# Designing a minibinder for N-formylglutamate deformylase

The target, N-formylglutamate deformylase: MDAPQPPFWIVPADAGRATPLVFASPHSGDLYPEDMGTTASARAVRSAEDAAVDQLIDCGPGEGASLIAARVGRAYVDLNRAPDEWDPALIVDAVAPRASAKAQAGYGVVARLAGDGTPLYGRRLTRAEAEARVARVHAPYHAALAGMMQATRTRFGRAVLIDWHSMPARATNGVVDVVLGDRHGTSCEALLMRRLRRLFEAQGLTVGLNRPYAGGYATQTWGRPDEGFQAVQVELSRGLYWDEAAWAPSPGWKRCRSALRRVIAELCADQRA

The starting minibinder: MKAKVERDEKGKPYVRFLDEELKKRFGEEIPLELEIAKTYKDTNYYLAQFKNNLVLIAISKEGKVEIYVIRRR

Backbone model:
């Protein structure tokens, strides 16, 4: 008898090489449950994905970083939003405990808009439907991540989350290859940010800090350095590796993947020492 | 109630299964190396190992159980 498939994958760090690093890829999932009920095309639904980011970082476990990756697509439920980050324009009778500019713009925990701005629904969703998506996907994903982070902190005295994402090239007007988000100096030690910046720059990549992305829900949740938890959000320009018009790897794919392998190997080596 | 979390004499936590189908699949008990990984609404989540796989065990306040067997890629 087969157990139900979880809405995510985990690859533990190789035995004997484990480090305090935990990698997450919350937006590279491409599974859309049958109950989604979207009126948008498959292309529009998939336009929100951080396409193939889980593949770009899959060397992590071999170098000593455990890895969790979403199976479910971001347009169904967004794992980098708070579980109550409701969009009142989409969810009937939704009351969020605080205002969210992202939710009001159509990108709450259950998105109203696709990544290309296409409306995902021709109707509003019930509160029950939206809560069911959170219970089905968001809660177990974050429970697994929490288990990984807490076990890592227990084993090593600290845990360091790298939350891996990608962004359209236009998000930085094509100027920046990688944005590092530490929630403006609060989610990790400054030494880690300086080291990450140098590692990416050594690969010829231009690095921006906190603009336009300072870190979302996972970075806020795990960015607690005084408690032994650090978090950094990494946003890769899809222009490095992805042809957005074709929605497929670009000629830059191999170069980008090789650069990330070198960054990850160095980062993990630092954490082993 | 299909499972509950208990502690042994040394204070170490484990999940004890009360449901016969769960016992057949997972045995009488699975030790937990961590206490609650996360709570969401009325459900506590626990992370454990079973037969070389990670498992995430969800136990609701009413004792409903869901187990996610996380296979290596």
């Amino acid at each position: 008898m087969d157990a139900p498939q979880p809405p995510f994958w985990i690859v533990p760090a190789d035995a004997g090489r484990a480090t305090p690093l935990v990698f997450a890829s919350p937006h590279s999932g491409d599974l859309y449950p049958e109950d989604m009920g979207t009126t948008a095309s498959a292309r529009a639904v998939r336009s929100a994905e951080d396409a193939a980011v889980d593949q770009l970082i899959d060397c992590g476990p071999g170098e000593g970083a455990s890895l969790i990756a979403a199976r479910v697509g971001r347009a169904y439920v967004d794992l980098n939003r708070a579980p109550d980050e409701w969009d009142p324009a989409l969810i009937v009778d939704a009351v969020a405990p605080r205002a969210s500019a992202k939710a009001q713009a159509g990108y709450g925990v259950v998105a109203r808009l696709a990544g290309d701005g296409t409306p995902l629904y021709g109707r509003r969703l019930t509160r029950a439907e939206a809560e069911a998506r959170v219970a089905r996907v968001h809660a177990p994903y974050h429970a697994a991540l929490a288990g990984m982070m807490q076990a890592t902190r227990t084993r090593f005295g600290r845990a360091v989350l790298i939350d891996w994402h990608s962004m359209p090239a236009r998000a930085t007007n094509g100027v920046v290859d990688v944005v590092l988000g530490d929630r403006h100096g609060t989610s990790c030690e400054a030494l880690l940010m300086r080291r990450l910046r140098r590692l990416f720059e050594a690969q010829g990549l231009t690095v921006g800090l906190n603009r336009p992305y300072a870190g979302g829900y996972a970075t806020q949740t795990w960015g607690r350095p005084d408690e032994g938890f650090q978090a950094v959000q990494v946003e890769l320009s899809r222009g490095l590796y992805w042809d957005e018009a074709a929605w497929a790897p670009s000629p830059g794919w191999k170069r980008c993947r090789s650069a990330l392998r070198r960054v990850i190997a160095e980062l993990c080596a630092d954490q082993r020492a | 109630m299909k499972a509950k979390v208990e502690r042994d004499e040394k204070g170490k936590p484990y999940v004890r299964f009360l449901d016969e189908e769960l016992k057949k699949r997972f045995g009488e008990e699975i030790p937990l190396e961590l206490e609650i990984a996360k709570t969401y609404k009325d459900t506590n989540y626990y992370l454990a190992q079973f037969k070389n796989n990670l498992v995430l065990i969800a136990i609701s306040k009413e004792g409903k159980v869901e187990i996610y067997v996380i296979r290596r890629r």

All structures and binding outcomes here are predicted by computation, not measured in a laboratory.

## The binder's helix and sheet

Problem: The binder's Arg25, on its first helix, grazes the target's Met1, Asp2 and Ala3. What does R25K do?

Solution: Predicted affinity is about the same, so the starting design remains the incumbent, the best so far. Lys25 hydrogen-bonds to the backbone of Met1, while the binder's Leu34 loses contact with the target's Ala151.

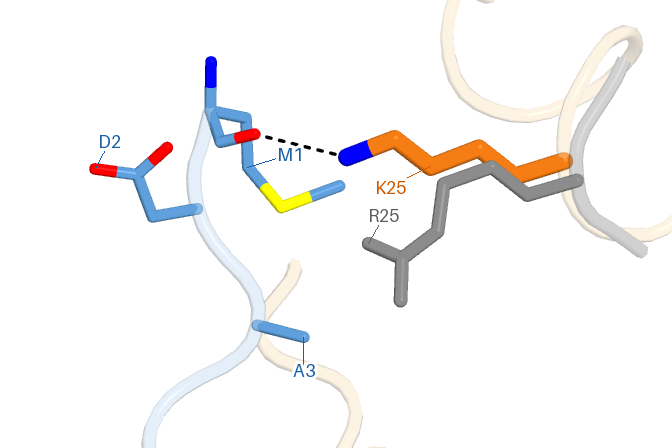
R25K beside the target's Met1, Asp2 and Ala3, with the old side chain gray, the new one orange and target residues blue. In every panel, a dashed line is a polar contact in that particular model; the discussion ignores those that don't recur across predictions.

Problem: On binder strand 4, Ala37 makes a backbone hydrogen bond to the target's Gln150. On strand 6, Leu56 rests against the target's Pro140 and Ala143. How do A37W and L56Y fare together?

Solution: The design scores far below the incumbent, and no reliable binding arrangement emerges. One or both larger side chains may crowd the interface.

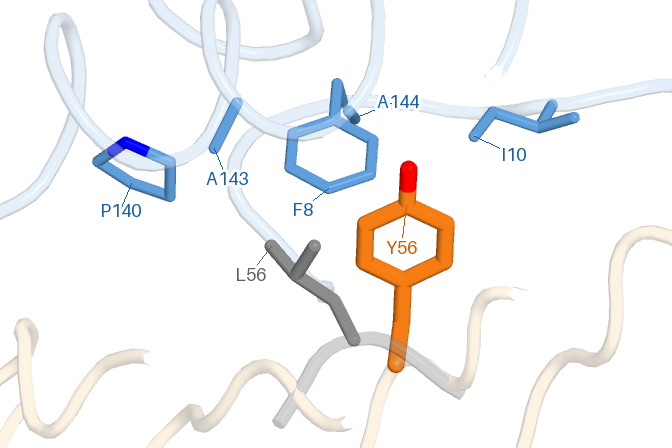
L56Y with the target's Phe8, Ile10, Pro140, Ala143 and Ala144.

Problem: Tyr40, on binder strand 4, covers the target's Val134, Ala135 and Ala139. What follows from Y40L?

Solution: Predicted affinity is much lower. The binder cannot be placed with confidence, which suggests that this helical patch needs something leucine lacks, perhaps a broad ring.

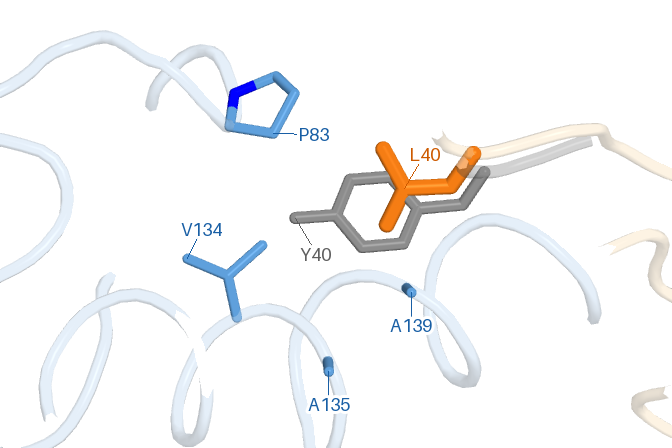
Y40L with the target's Pro83, Val134, Ala135 and Ala139.

Problem: Tyr68, on binder strand 7, meets the target's Pro6, Pro7 and Pro140. What would you expect of Y68W?

Solution: This mutation is predicted to stabilize the complex, and the design becomes the incumbent. Trp68 touches Pro6 and Pro140 but not Pro7, and the binder's Leu34 and Tyr40 let go of the target's Ala151 and Ala135, respectively. These contacts do not explain the gain, though a wider ring may stack better against prolines.

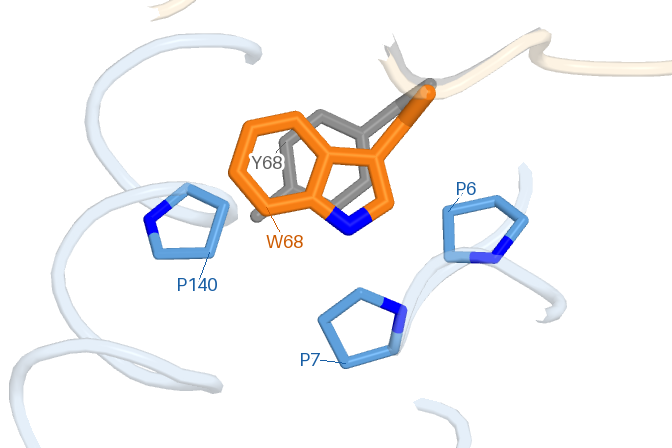
Y68W with the target's Pro6, Pro7 and Pro140.

Problem: The binder's Tyr40 now touches the target's Pro83, Val134 and Ala139, and Trp68 lies against the target's Pro6 and Pro140. What if Y40F and W68L are combined?

Solution: The pair is predicted to impair binding. Both new residues keep those partners, but the binder's Lys41 loses its salt bridge to the target's Glu131, and its Tyr45 leaves the target's Ala139. The cost could come from the missing hydroxyl, the missing indole ring or both.

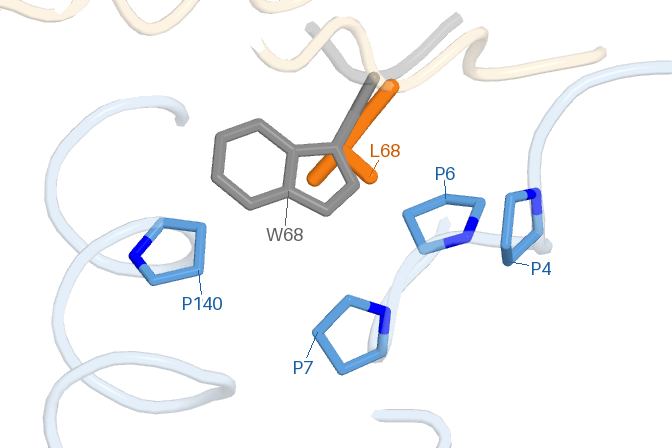
W68L with the target's Pro4, Pro6, Pro7 and Pro140.

Problem: The binder's Leu56 sits against the target's Pro140 and Ala143. How does L56F compare?

Solution: It scores below the incumbent. Phe56 keeps both partners and adds the target's Phe8 and Ala144, while contacts shift at the binder's Leu34, Ile36 and Lys38. The ring may nudge the sheet out of its preferred seat, so more contact need not mean a better fit.

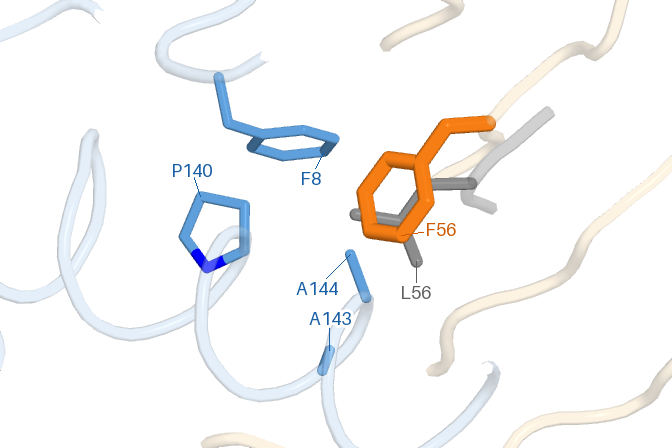
L56F with the target's Phe8, Pro140, Ala143 and Ala144.

Problem: Back on the binder's helix, Arg25 only brushes the target's Ala3. Does R25V matter?

Solution: Predicted affinity is lower. Val25 contacts the target's Met1, and the binder's Leu34 and Val69 reach the target's Gly147 and Ala3, respectively. None of this accounts for the loss, which may reflect how poorly beta-branched valine suits a helix.

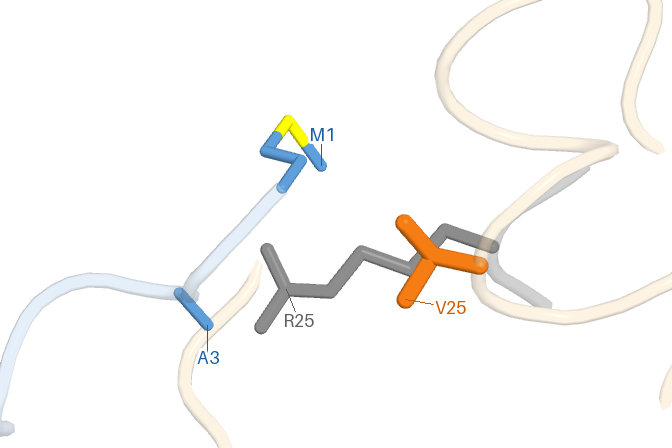
R25V with the target's Met1 and Ala3.

## Along the target's helix

Problem: Lys38, on binder strand 4, lies across the target's His142 and Ala143. What happens when K38E reverses its charge?

Solution: The reversal is predicted to destabilize the complex. Glu38 retains Ala143 but loses His142, although the binder's Val69 picks up the target's Ala3. Glutamate may be too short to cover the patch, or its charge may be unwelcome.

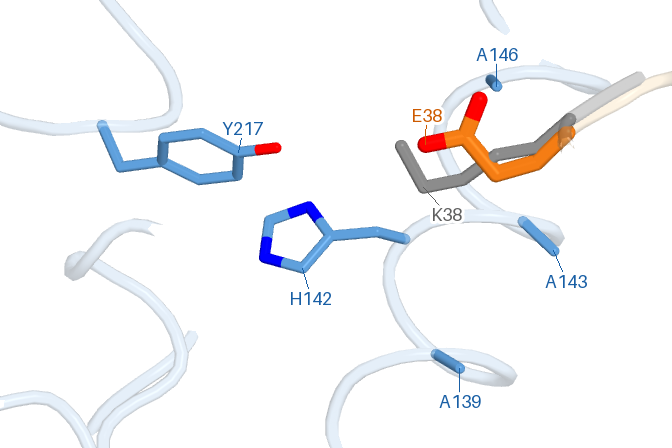
K38E with the target's Ala139, His142, Ala143, Ala146 and Tyr217.

Problem: The binder's Ala37 holds the target's Gln150 through a backbone hydrogen bond. What does A37T change?

Solution: The design scores level with the incumbent and is set aside. Thr37 keeps the bond and, along with the binder's Lys38, reaches the target's Ala146, while Tyr40 regains the target's Ala135. The backbone bond probably matters more than these additions.

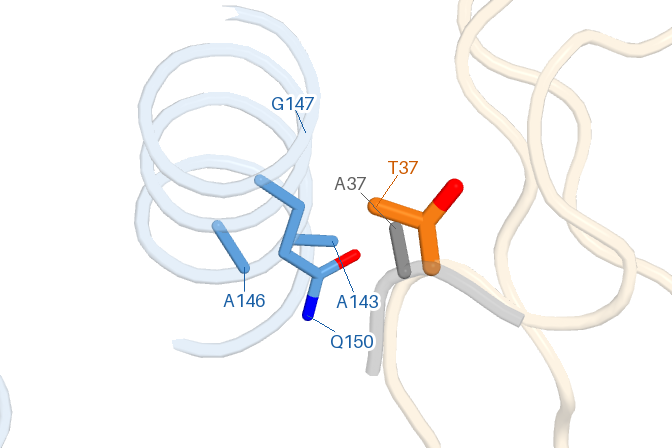
A37T with the target's Ala143, Ala146, Gly147 and Gln150.

Problem: Tyr45, on binder strand 5, lies over the target's Ala139 and Ala143. Where does Y45S leave the design?

Solution: It is predicted to impair binding severely, leaving no trustworthy model of the complex. Alanines offer a low, nonpolar surface that small, polar serine probably cannot cover.

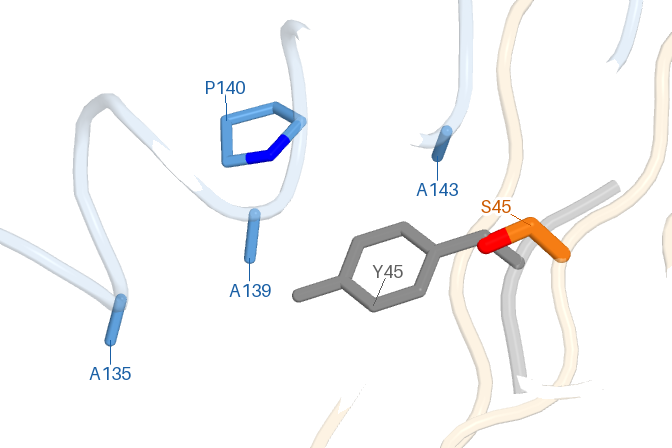
Y45S with the target's Ala135, Ala139, Pro140 and Ala143.

Problem: The incumbent still has Lys38 against the target's His142 and Ala143. What about K38Y?

Solution: Predicted affinity is higher, and K38Y joins Y68W in the incumbent. Tyr38 keeps both partners and extends to the target's Ala139 and Ala146. Its flat ring likely covers this alanine-rich face more fully than lysine or glutamate can.

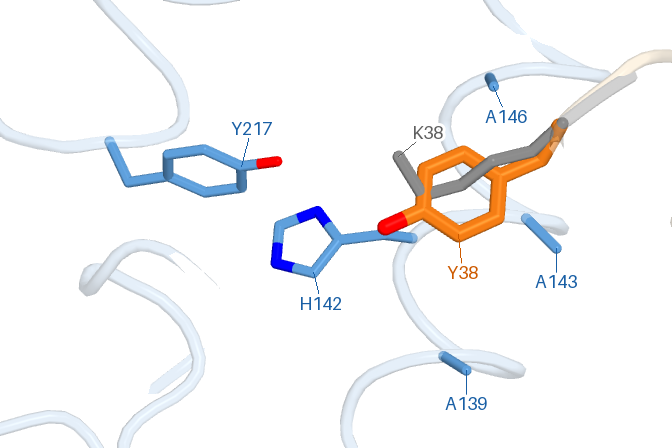
K38Y with the target's Ala139, His142, Ala143, Ala146 and Tyr217.

## Around the target's N-terminal segment

Problem: Val69, on binder strand 7, makes only glancing contact with the target's Pro6. What comes of V69I?

Solution: Predicted affinity hardly moves, and valine stays. Ile69 also just skims Pro6, so the extra carbon apparently buries little surface.

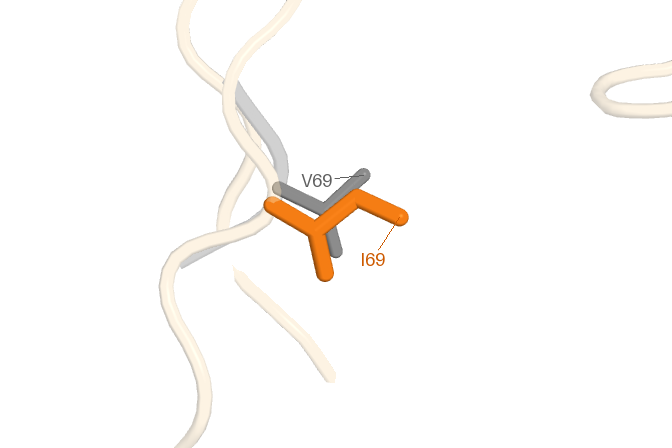
V69I, with no target residue close enough to be drawn.

Problem: Ile70, in the binder's C-terminal tail, nestles against Phe8 and Ile10 on a target strand. How does I70V fare?

Solution: It scores about even with the incumbent and is not adopted. Val70 reaches the same residues, suggesting that either branched hydrophobic side chain suffices.

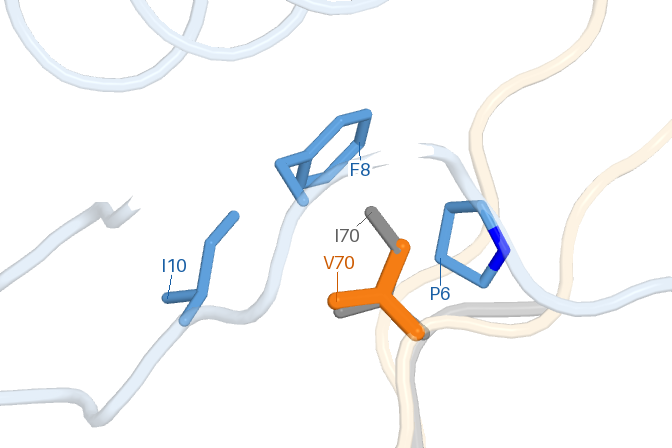
I70V with the target's Pro6, Phe8 and Ile10.

Problem: The binder's Leu56 now touches the target's Phe8, Pro140 and Ala143. What is the effect of L56D?

Solution: The mutation is predicted to destabilize the complex greatly. The binder docks differently, with Asp56 forming a salt bridge to the target's Arg71. Burying a charge in the original nonpolar site is probably too costly.

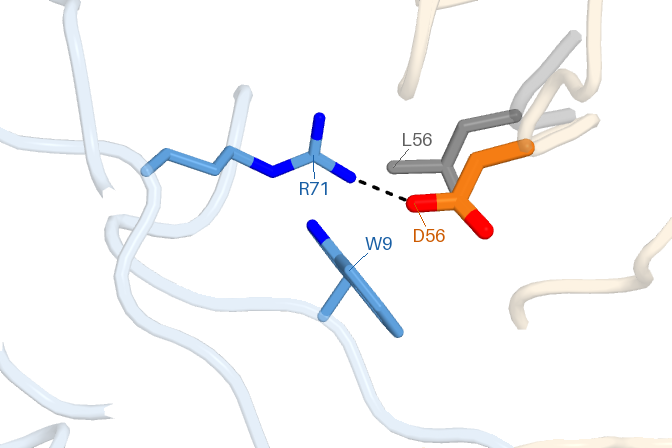
L56D with the target's Trp9 and Arg71, the old binder laid onto the new pose.

Problem: The binder's Arg25 remains at the fringe, just reaching the target's Ala3. What does R25S bring?

Solution: Predicted binding is essentially unchanged, so arginine stays. Ser25 grazes the target's Met1. With both lysine and serine tolerated, neither length nor charge seems essential here.

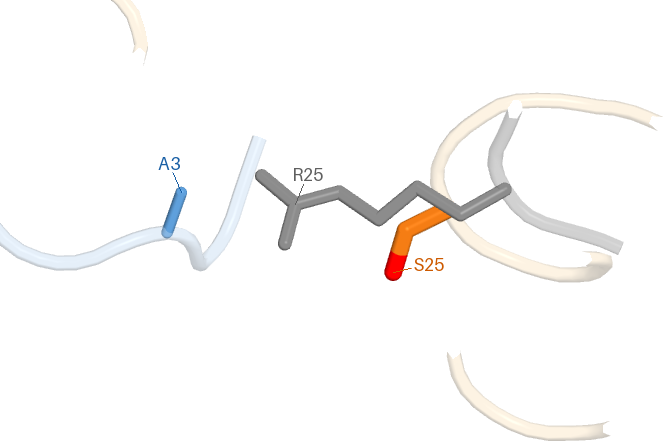
R25S with the target's Ala3.

Problem: In the binder's tail, Ile70 contacts the target's Phe8 and Ile10, while the binder's own Arg71 has no steady partner on the target. What do I70V and R71S do together?

Solution: They are predicted to improve binding, and both enter the incumbent. Val70 keeps its partners, adds the target's Pro6 and forms a backbone-to-backbone hydrogen bond with Ile10. Ser71 meets the target's Pro12. The binder's Arg72 also pairs its backbone with that of Ile10 and takes over from neighboring Arg73 against the target's Trp9. Farther away, the binder's Tyr40 loses the target's Pro83.

The tail appears to settle along the target's strand as in a beta sheet. Since I70V alone is neutral, R71S seems necessary for the gain, but whether it is sufficient is untested.

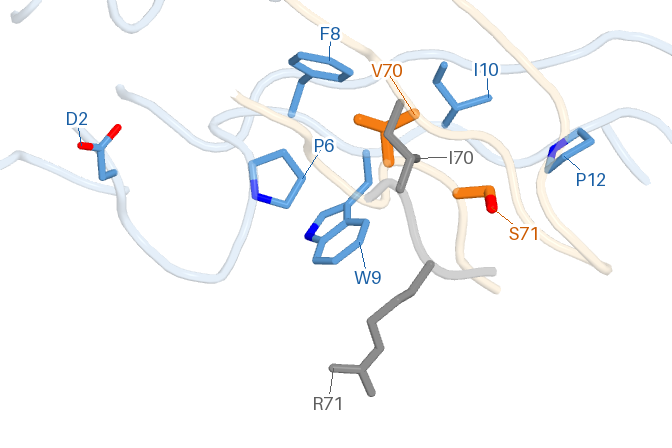
I70V and R71S with the target's Pro6, Phe8, Trp9, Ile10 and Pro12.

Problem: Glu66, on binder strand 7, makes no lasting contact with the target. How does E66L compare?

Solution: The design scores on a par with the incumbent, which is retained. Leu66 finds no steady partner either, so the position probably lies outside the working interface.

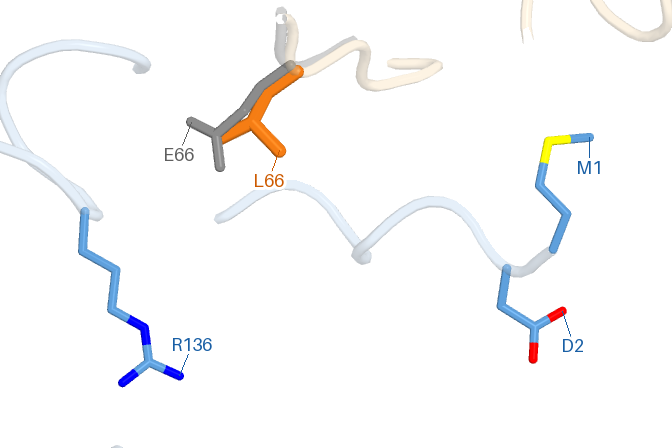
E66L with the target's Met1, Asp2 and Arg136.

## The whole interface

The best design carries K38Y, Y68W, I70V and R71S. It scores far above the starting design, and its interface is predicted with confidence.

Its sequence: MKAKVERDEKGKPYVRFLDEELKKRFGEEIPLELEIAYTYKDTNYYLAQFKNNLVLIAISKEGKVEIWVVSRR

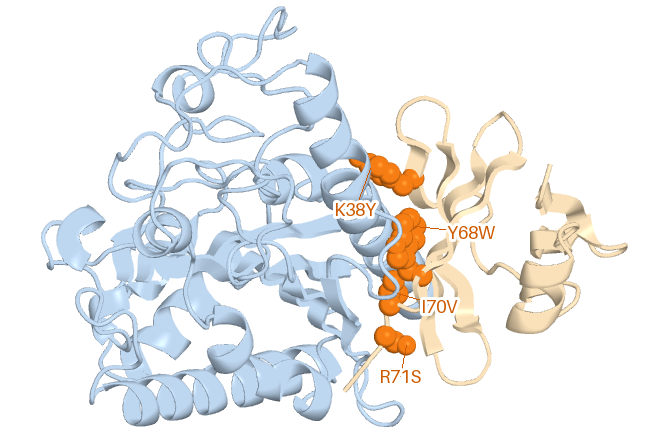
The final complex, with the target pale blue, the binder pale orange and side chains that differ from the start as orange spheres.

Against the target's alanine-rich helix, the predictions favor broad aromatic side chains, with tyrosine at binder positions 38, 40 and 45. Polar contacts flank this patch: the binder's Lys41 forms a salt bridge to the target's Glu131, and its Ala37 makes a backbone hydrogen bond to the target's Gln150.

Toward the target's N-terminal segment, they favor tryptophan at binder position 68 against the target's Pro6, and a medium-sized hydrophobic residue, leucine, at 56 against the target's Phe8, Pro140 and Ala143. They also favor a binder tail with Val70 and Ser71 whose backbone pairs with the target's Ile10.

The mutations tried at binder positions 25, 66 and 69 offer no predicted gain. The predictions argue against leucine at 40, serine at 45, glutamate at 38, valine at 25, and either an aromatic ring or a negative charge at 56.